# Refining a minibinder against PtsN

The target is PtsN, a PTS IIA-like nitrogen regulatory protein from Gammaproteobacteria: MKLANLLSPDCTICAAPGNSKKNILEQISVLAANKISTSSAKELLNDLIDREKLSSTGIGKGIAIPHSKIDNTEQPVAVLITTDKAVDFDAIDNKPVDIFFALFVPEDSCQQHLETLASVAKYFSDKDNSKNVRRCTSADQLYRLVANG

The starting design is a helical minibinder of 93 residues: SEKEIRKDLRDLFLKLVDKVKANNVDFMELKAMLKKIFEKYRDPSVTEEQLDRNTDHGFEHLVILAYHLADEADDDEVVDFVVSAILKIHNAQ

Here is the predicted structure of the unmutated complex.
Amino acid sequence: MKLANLLSPDCTICAAPGNSKKNILEQISVLAANKISTSSAKELLNDLIDREKLSSTGIGKGIAIPHSKIDNTEQPVAVLITTDKAVDFDAIDNKPVDIFFALFVPEDSCQQHLETLASVAKYFSDKDNSKNVRRCTSADQLYRLVANG
Amino acid sequence: SEKEIRKDLRDLFLKLVDKVKANNVDFMELKAMLKKIFEKYRDPSVTEEQLDRNTDHGFEHLVILAYHLADEADDDEVVDFVVSAILKIHNAQ
């Protein structure tokens, strides 16, 4: 599966400020709201926070995959952010996170959501991929790397 | 608590590896095992609907655990095989 079908250049930020868990979720929500007409940034943020309360989406090794469901009239949206500092995110390995790949998928796409989550986790768990992602110095470079990967 | 749930999910994942290798995994059985974990640590305020949502998210936790543990196990092929089996079981629903 190619991640290019989910990601867009205007939802990709390289070296964003790594302030806090809430701040990163806010940055993700603002970007996603530009693509999601049925929800405000605040609503998307609240949905991400509620999902994080169940268990953190930090999968380890500095990687997190924040995610939530969106209205069935929407298309799937991804947001990719690398941060200038790793952020405490309560990840499964208790290490801070500097790579965030967020997923917003329609509620009726649950089966495809799990497949997409697995594909994203596989991509970023590859040591060469995560190394190359961290070496990116611009949003355009980051987008092209991940979209073509 | 979340820590206790994480531990039980890790234990389930290890059992799942053996079941996948034996081609002995069923969606309803796996869902029931996940539900049992979330029910064991159920806060009195958790509704039956919330329990069902948490159980459905259990499949996400297993995929996350698989790729987290892949590096420690040093056997990416086994992890990919198990994840593919989880997806196949989930899709058969």
């Amino acid at each position: 599966m190619k991640l290019a079908n989910l990601l867009s250049p205007d939802c990709t930020i390289c070296a964003a400020p790594g302030n806090s868990k809430k701040n990163i979720l806010e940055q993700i929500s603002v970007l996603a709201a530009n693509k999601i007409s049925t929800s405000s940034a605040k609503e998307l943020l609240n949905d991400l926070i509620d999902r994080e309360k169940l268990s953190s989406t930090g999968i380890g090794k500095g990687i997190a995959i924040p995610h939530s469901k969106i209205d069935n009239t929407e298309q799937p949206v991804a947001v990719l952010i690398t941060t200038d500092k790793a952020v405490d995110f309560d990840a499964i390995d208790n290490k801070p996170v500097d790579i965030f790949f967020a997923l917003f998928v329609p509620e009726d796409s649950c089966q495809q959501h799990l497949e997409t989550l697995a594909s994203v986790a596989k991509y970023f768990s590859d040591k060469d991929n995560s190394k190359n992602v961290r070496r990116c110095t611009s949003a355009d470079q980051l987008y092209r790397l991940v979209a073509n990967g | 608590s979340e820590k206790e749930i994480r531990k039980d999910l890790r234990d389930l994942f290890l059992k799942l590896v053996d079941k996948v290798k034996a081609n002995n995994v069923d969606f309803m059985e796996l869902k029931a095992m996940l539900k049992k974990i979330f029910e064991k640590y159920r806060d009195p305020s958790v509704t039956e609907e919330q329990l069902d949502r948490n159980t459905d998210h259990g499949f996400e936790h297993l995929v996350i655990l698989a790729y987290h543990l892949a590096d420690e196990a040093d056997d990416d092929e086994v992890v990919d095989f198990v994840v593919s089996a989880i997806l196949k079981i989930h899709n058969a629903q």

The binder's third helix supplies much of the starting interface. Its Glu60 sits among the target's Arg51, His67 and His113, while its Ile64, Leu65 and His68 meet the target loops carrying Ile59 and Ile92. The binder's fourth helix lies against the target helix bearing Leu114 and Lys122.

Every structure and binding outcome described here is a computational prediction, not a measurement. Each trial alters the working design, the best so far, and is compared with it.

## Trial 1

Changing Asn54 to Phe, in the binder's third helix, gives a poorer predicted binder. Asparagine rests against the target's Leu54, whereas phenylalanine finds no lasting partner. A hydrophobic neighbor evidently does not guarantee that a large ring will fit. Asn54 stays.

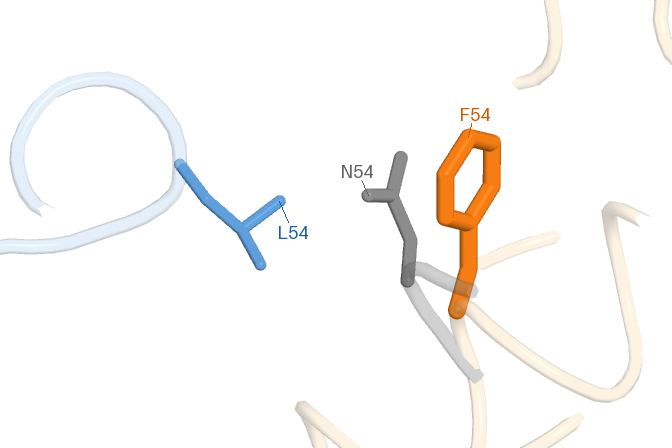
Asn54 to Phe beside the target's Leu54, with the old side chain gray, the new one orange and target residues blue. In every panel, a dashed line is a polar contact in that particular model; the text follows the consensus of the predictions, so the two can differ.

## Trial 2

Replacing Phe81 with Arg in the binder's fourth helix brings a predicted gain. Neither side chain touches the target consistently, so the contacts do not explain it, although arginine generally tolerates solvent exposure better than phenylalanine. Arg81 joins the working design.

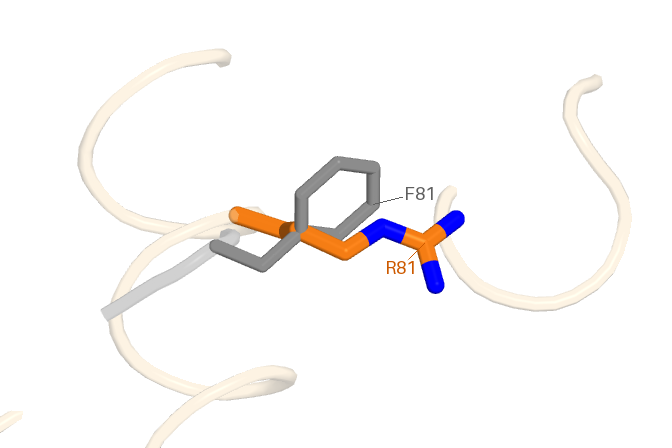
Phe81 to Arg, with no target residue near enough to draw.

## Trial 3

With Leu69 changed to Tyr in the third helix, predicted binding is about the same. Neither residue engages the target. Elsewhere, the binder's Arg6 gains a hydrogen bond to the target's Ser56, while the binder's His68 loses its bond to the backbone of target Ile59. These shifts may offset each other. Leu69 is retained.

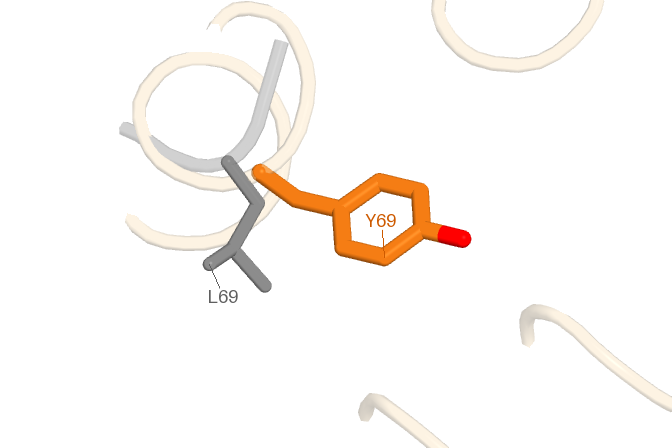
Leu69 to Tyr, with no target residue within drawing range.

## Trial 4

Glu2 to Arg, in the binder's first helix, leaves the modelled interface no better or worse. Glutamate touches the target's Leu54 but lies near the like charge of Asp90. Arginine forms a salt bridge with that aspartate and hydrogen bonds to the backbone of target Glu52 and Lys53, yet approaches the positive Lys21. The reversal seems to trade one repulsion for another and is not kept.

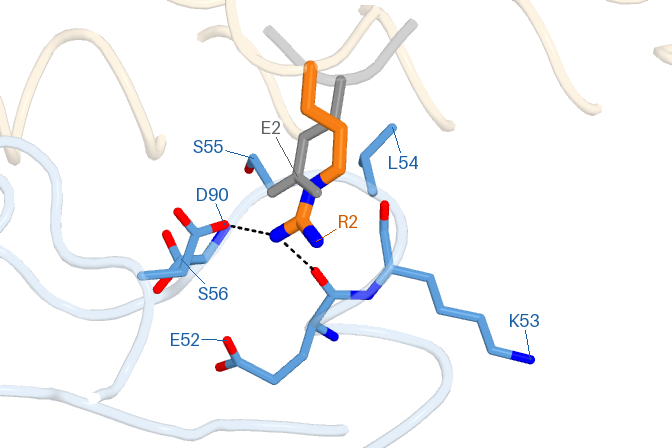
Glu2 to Arg among the target's Glu52, Lys53, Leu54 and Asp90.

## Trial 5

Changing Glu60 to Pro, midway along the third helix, causes a large predicted loss. Glutamate forms a salt bridge with the target's Arg51, hydrogen bonds to its His67 and His113, and lies against its Leu114 and Leu117. With proline, the binder cannot be placed reliably. Proline lacks the carboxylate and tends to disrupt helices, and either could contribute. Glu60 stays.

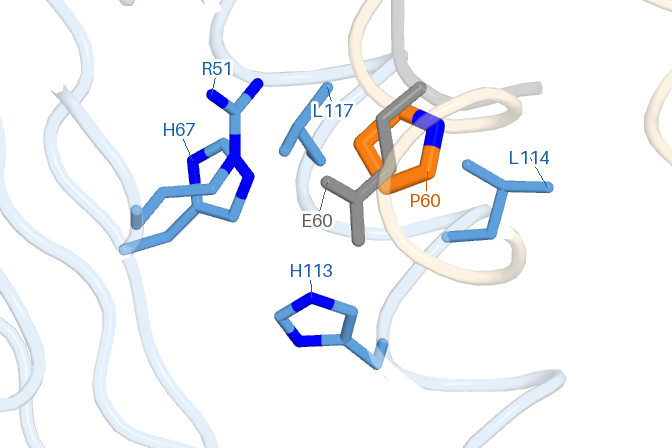
Glu60 to Pro with the target's Arg51, His67, His113, Leu114 and Leu117.

## Trial 6

His57 to Tyr, also in the third helix, makes little difference to predicted binding. Both rings lie against the target's Arg51 and Leu54, but only histidine hydrogen bonds to the arginine. A new salt bridge from binder Arg53 to target Glu107 may compensate. The working design keeps His57.

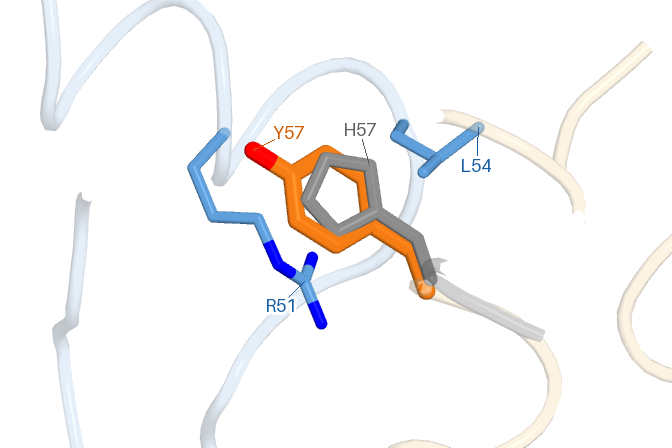
His57 to Tyr beside the target's Arg51 and Leu54.

## Trial 7

When Val83 becomes Leu in the fourth helix, the modelled interface deteriorates. Valine just grazes the target's Ala118, and leucine makes no persistent contact. The salt bridge from binder Asp80 to target Lys122 disappears, as does the hydrogen bond from binder His68 to the backbone of target Ile59. The larger side chain may disturb how the helices sit, and it is dropped.

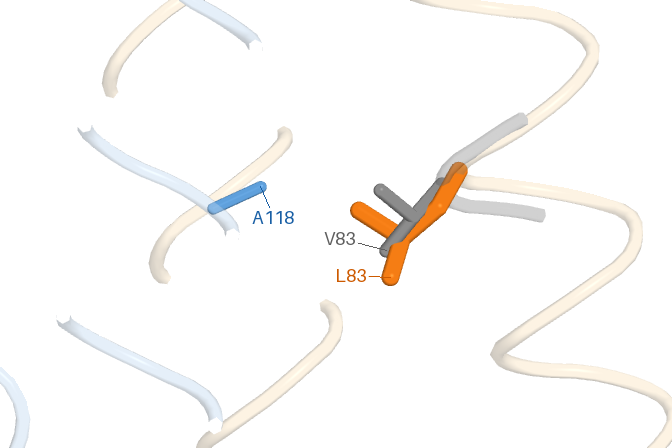
Val83 to Leu near the target's Ala118.

## Trial 8

Two third-helix replacements, Glu60 to Asp and His68 to Tyr, together yield a poorer predicted binder. Aspartate keeps the charge but is shorter: it still reaches the target's His67 and Leu117, but loses Arg51, His113 and Leu114. Tyrosine rests on the target's Ile92 and Asp93 as histidine does, without the hydrogen bond to the Ile59 backbone. Either change could be responsible, and neither is kept.

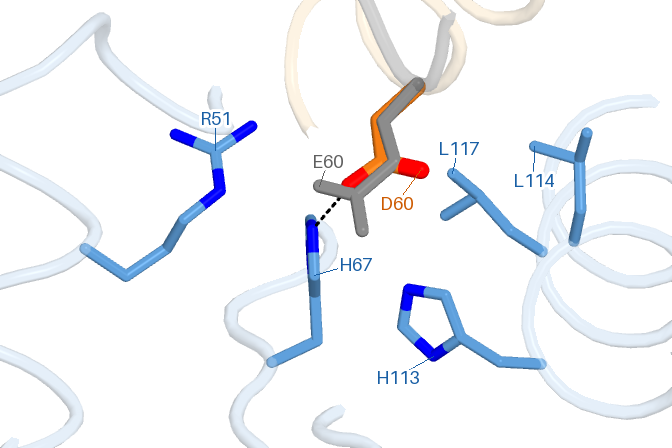
Glu60 to Asp with the target's Arg51, His67, His113, Leu114 and Leu117.

## Trial 9

Pairing Glu60 to Gly with Ile64 to Val produces a large predicted loss, and no dependable binding arrangement emerges. Glycine removes glutamate's whole side chain and favors helices poorly, while valine shortens a residue that leans on the target's Ile59. Their effects cannot be separated, and both are discarded.

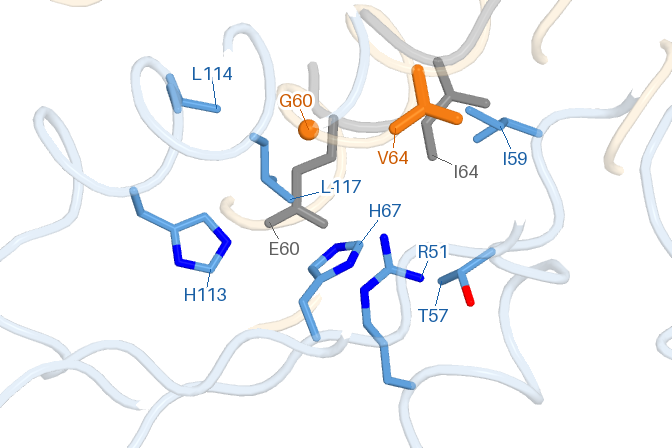
Glu60 to Gly and Ile64 to Val, with target residues including Arg51, Ile59, His67 and His113.

## Trial 10

The modelled interface deteriorates with His57 to Phe. The ring still lies on the target's Arg51 and Leu54 but cannot hydrogen bond, and binder Glu60 no longer packs against target His67. Tyrosine loses the same hydrogen bond without penalty in trial 6, so that bond alone is not the explanation. A ring with some polarity may suit this spot beside arginine. His57 remains.

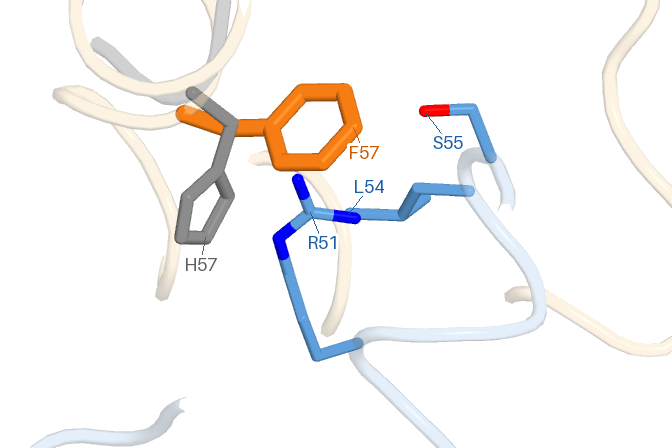
His57 to Phe near the target's Arg51, Leu54 and Ser55.

## Trial 11

Glu60 to Asn results in a predicted loss. The shorter, neutral amide still bonds to the target's His67 and touches Leu117, but gives up the Arg51 salt bridge, the His113 hydrogen bond and the Leu114 contact. Taken with the aspartate variant, this suggests that the site favors reach as well as negative charge. Glu60 is retained.

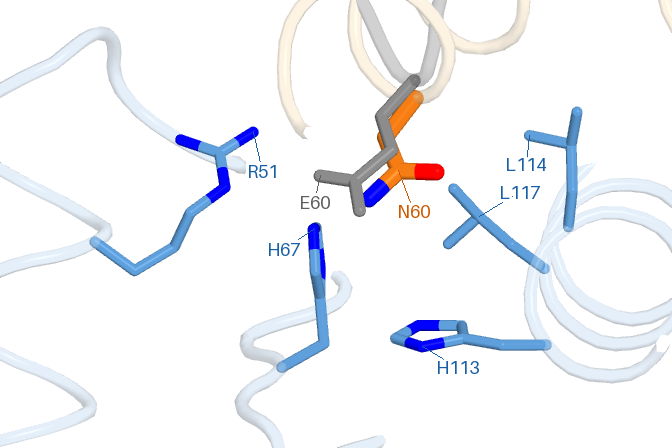
Glu60 to Asn among the target's Arg51, His67, His113, Leu114 and Leu117.

## Trial 12

Combining His61 to Gln with Leu69 to Tyr, both in the third helix, makes a far better predicted binder. Histidine only brushes the target's Ser55 and Ile92. Glutamine, whose flexible amide both donates and accepts hydrogen bonds, bonds to the target's Arg51, Ser55 and the backbone of Ser56. Tyr69 has no stable target contact and is neutral alone in trial 3. That points toward glutamine, but it is not tested alone, and the two may cooperate. Both enter the working design.

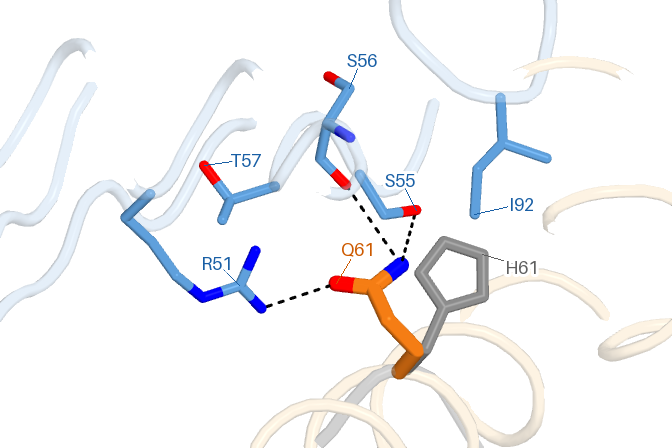
His61 to Gln with target residues including Arg51, Ser55, Ser56 and Ile92.

## Trial 13

With Asn54 changed to Asp, the modelled interface improves. Aspartate gives up the contact with the target's Leu54, as phenylalanine does in trial 1, but here the binder shifts position. Its Phe27, in the second helix, now meets target Leu114 and Glu115, and its Glu60 pairs with target Lys69. Binder His57 loses its hydrogen bond to target Arg51. The gain probably comes from this new seating, though the contacts do not show why aspartate promotes it. Asp54 is carried forward.

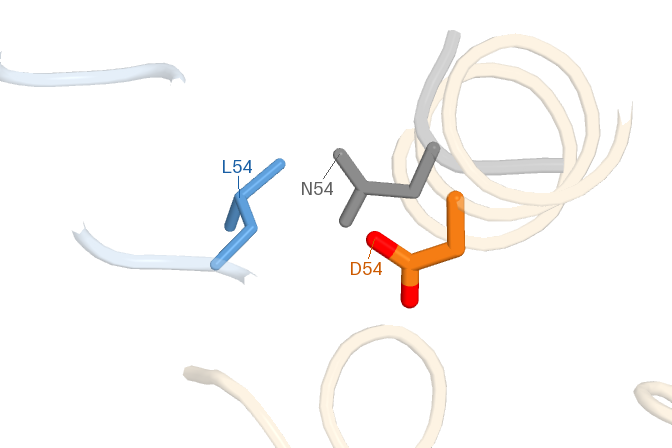
Asn54 to Asp beside the target's Leu54.

## Trial 14

His68 to Tyr, now on its own, gives a much poorer predicted binder. In the shifted arrangement, histidine nestles against the target's Ile59, Phe124 and Ser125 and hydrogen bonds to the backbone of Ala121. Tyrosine lies on target Ile92 and Asp93 instead. The binder moves, its Phe27 leaves target Leu114 and Glu115, and its Glu60 swaps target Lys69 for Arg51. The longer ring probably cannot reproduce histidine's fit and backbone bond. His68 stays.

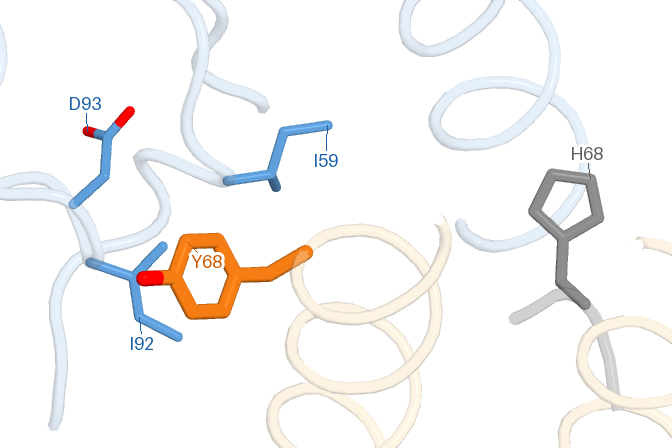
His68 to Tyr with the target's Ile59, Ile92 and Asp93, the old binder overlaid on the new pose.

## Trial 15

Gln61 to Ala together with Val63 to Lys brings a predicted loss. Alanine cannot make glutamine's hydrogen bonds to the target's Arg51 and Ser56 backbone. Lysine trades valine's contact with target Ala118 for packing against Leu114 and a salt bridge with Glu115, while the binder's Phe27 and Phe59 both lose that leucine. The new charge pair apparently cannot make up for the losses, though neither replacement can be singled out. Both are dropped.

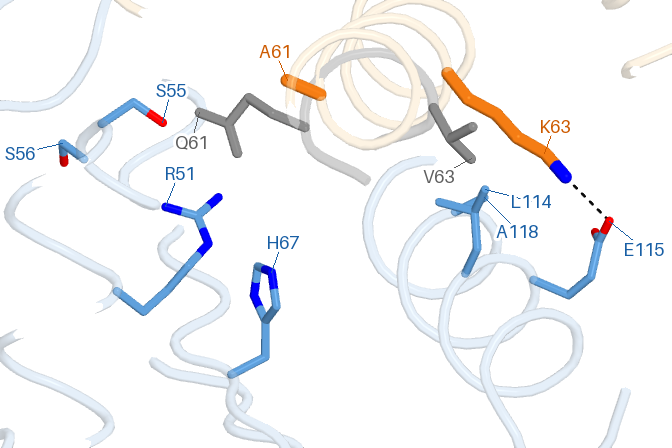
Val63 to Lys and Gln61 to Ala, with target residues including Arg51, Ser56, Leu114, Glu115 and Ala118.

## Trial 16

Predicted binding is essentially unchanged by Asn91 to Arg, near the end of the fourth helix. Neither residue holds a target contact in this arrangement, so the added length and charge appear to have nothing to act on. Asn91 remains.

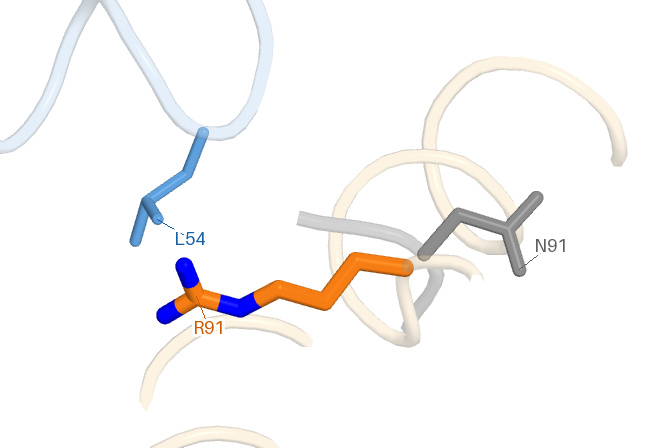
Asn91 to Arg near the target's Leu54.

## Trial 17

With Asp52 to Ala and His68 to Tyr, both in the third helix, the modelled interface deteriorates sharply. Binder position 52 makes no regular target contact in either form. Tyr68 again sits on target Ile92 and Asp93, and the binder moves, losing its Phe27 contacts and the bridge from its Glu60 to target Lys69. Trial 14 suggests that tyrosine is enough to cause this. Neither replacement is kept.

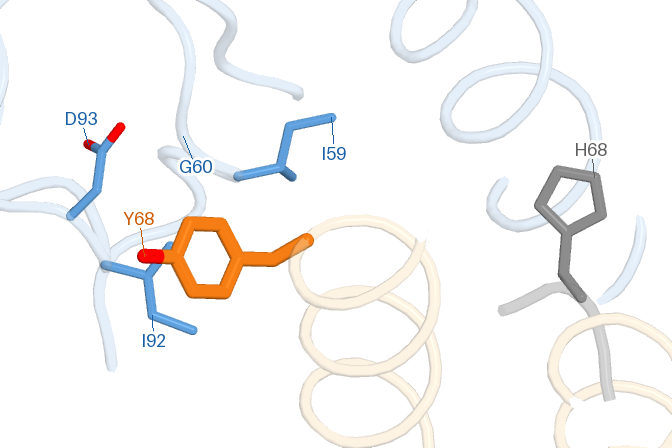
His68 to Tyr with the target's Ile59, Gly60, Ile92 and Asp93, the old binder superimposed on the new pose.

## Trial 18

Arg53 to Lys, in the third helix, combined with His68 to Tyr also gives a large predicted loss. Lysine forms a salt bridge with the target's Glu107, where arginine has no regular partner. However, Tyr68 abandons histidine's niche by target Phe124, and the binder shifts as in trial 14. The added bridge does not appear to offset this, and the working design stands.

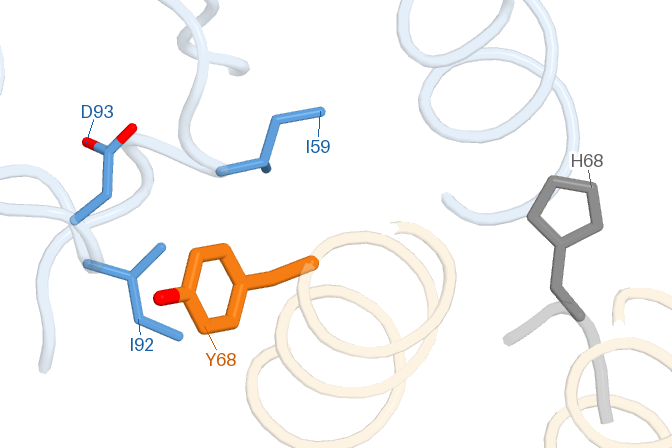
His68 to Tyr with the target's Ile59, Ile92 and Asp93, the old binder laid over the new pose.

## The final design

The best design comes from trial 13 and carries Asn54 to Asp, His61 to Gln, Leu69 to Tyr and Phe81 to Arg. It is a far better predicted binder than the start, and its interface is modelled with confidence.

Its sequence is: SEKEIRKDLRDLFLKLVDKVKANNVDFMELKAMLKKIFEKYRDPSVTEEQLDRDTDHGFEQLVILAYHYADEADDDEVVDRVVSAILKIHNAQ

Tyr69 and Arg81, both without target contacts when introduced, now take part. Tyr69 hydrogen bonds to the backbone of target Ile59 and lies against target Lys61, while Arg81 rests on target Ile92 and Asp93.

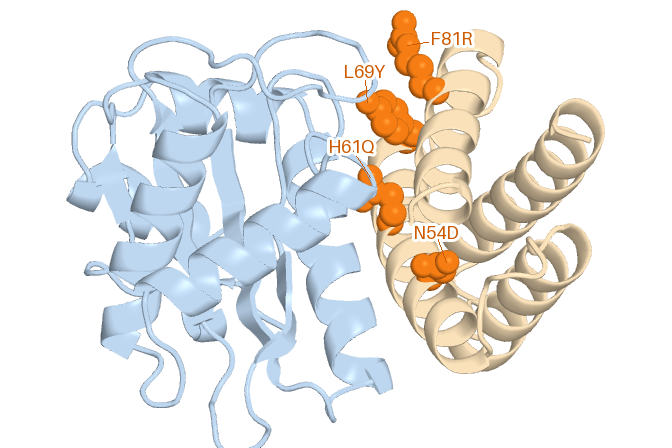
The final complex, with the target pale blue, the binder pale orange and side chains that differ from the start shown as orange spheres.

## What this target wants from a binder

The predictions favor a helix carrying well-placed polar side chains. Binder position 60 suits the long, acidic glutamate, which finally pairs with target Lys69 and hydrogen bonds to His113. Position 61 suits glutamine, bonding to target Arg51 and the Ser56 backbone. Position 68 suits the compact, hydrogen-bonding histidine beside target Ala121 and Phe124. At 57, histidine or tyrosine is preferred to phenylalanine, and Asp54 seems to help indirectly through the binder's seating.

Nonpolar and aromatic side chains surround these anchors, though most are not tested individually. The binder's Phe27 and Phe59 cover target Leu114, its Val63 and Tyr67 meet target Ala118, and its Ile64 and Leu65 lie against target Ile59.

The models discourage proline or shorter side chains at binder position 60, tyrosine at 68, phenylalanine at 54 and leucine at 83. Extra salt bridges at the margins bring no predicted gain in these trials, so the predictions favor preserving the central hydrogen bonds and the packing around them.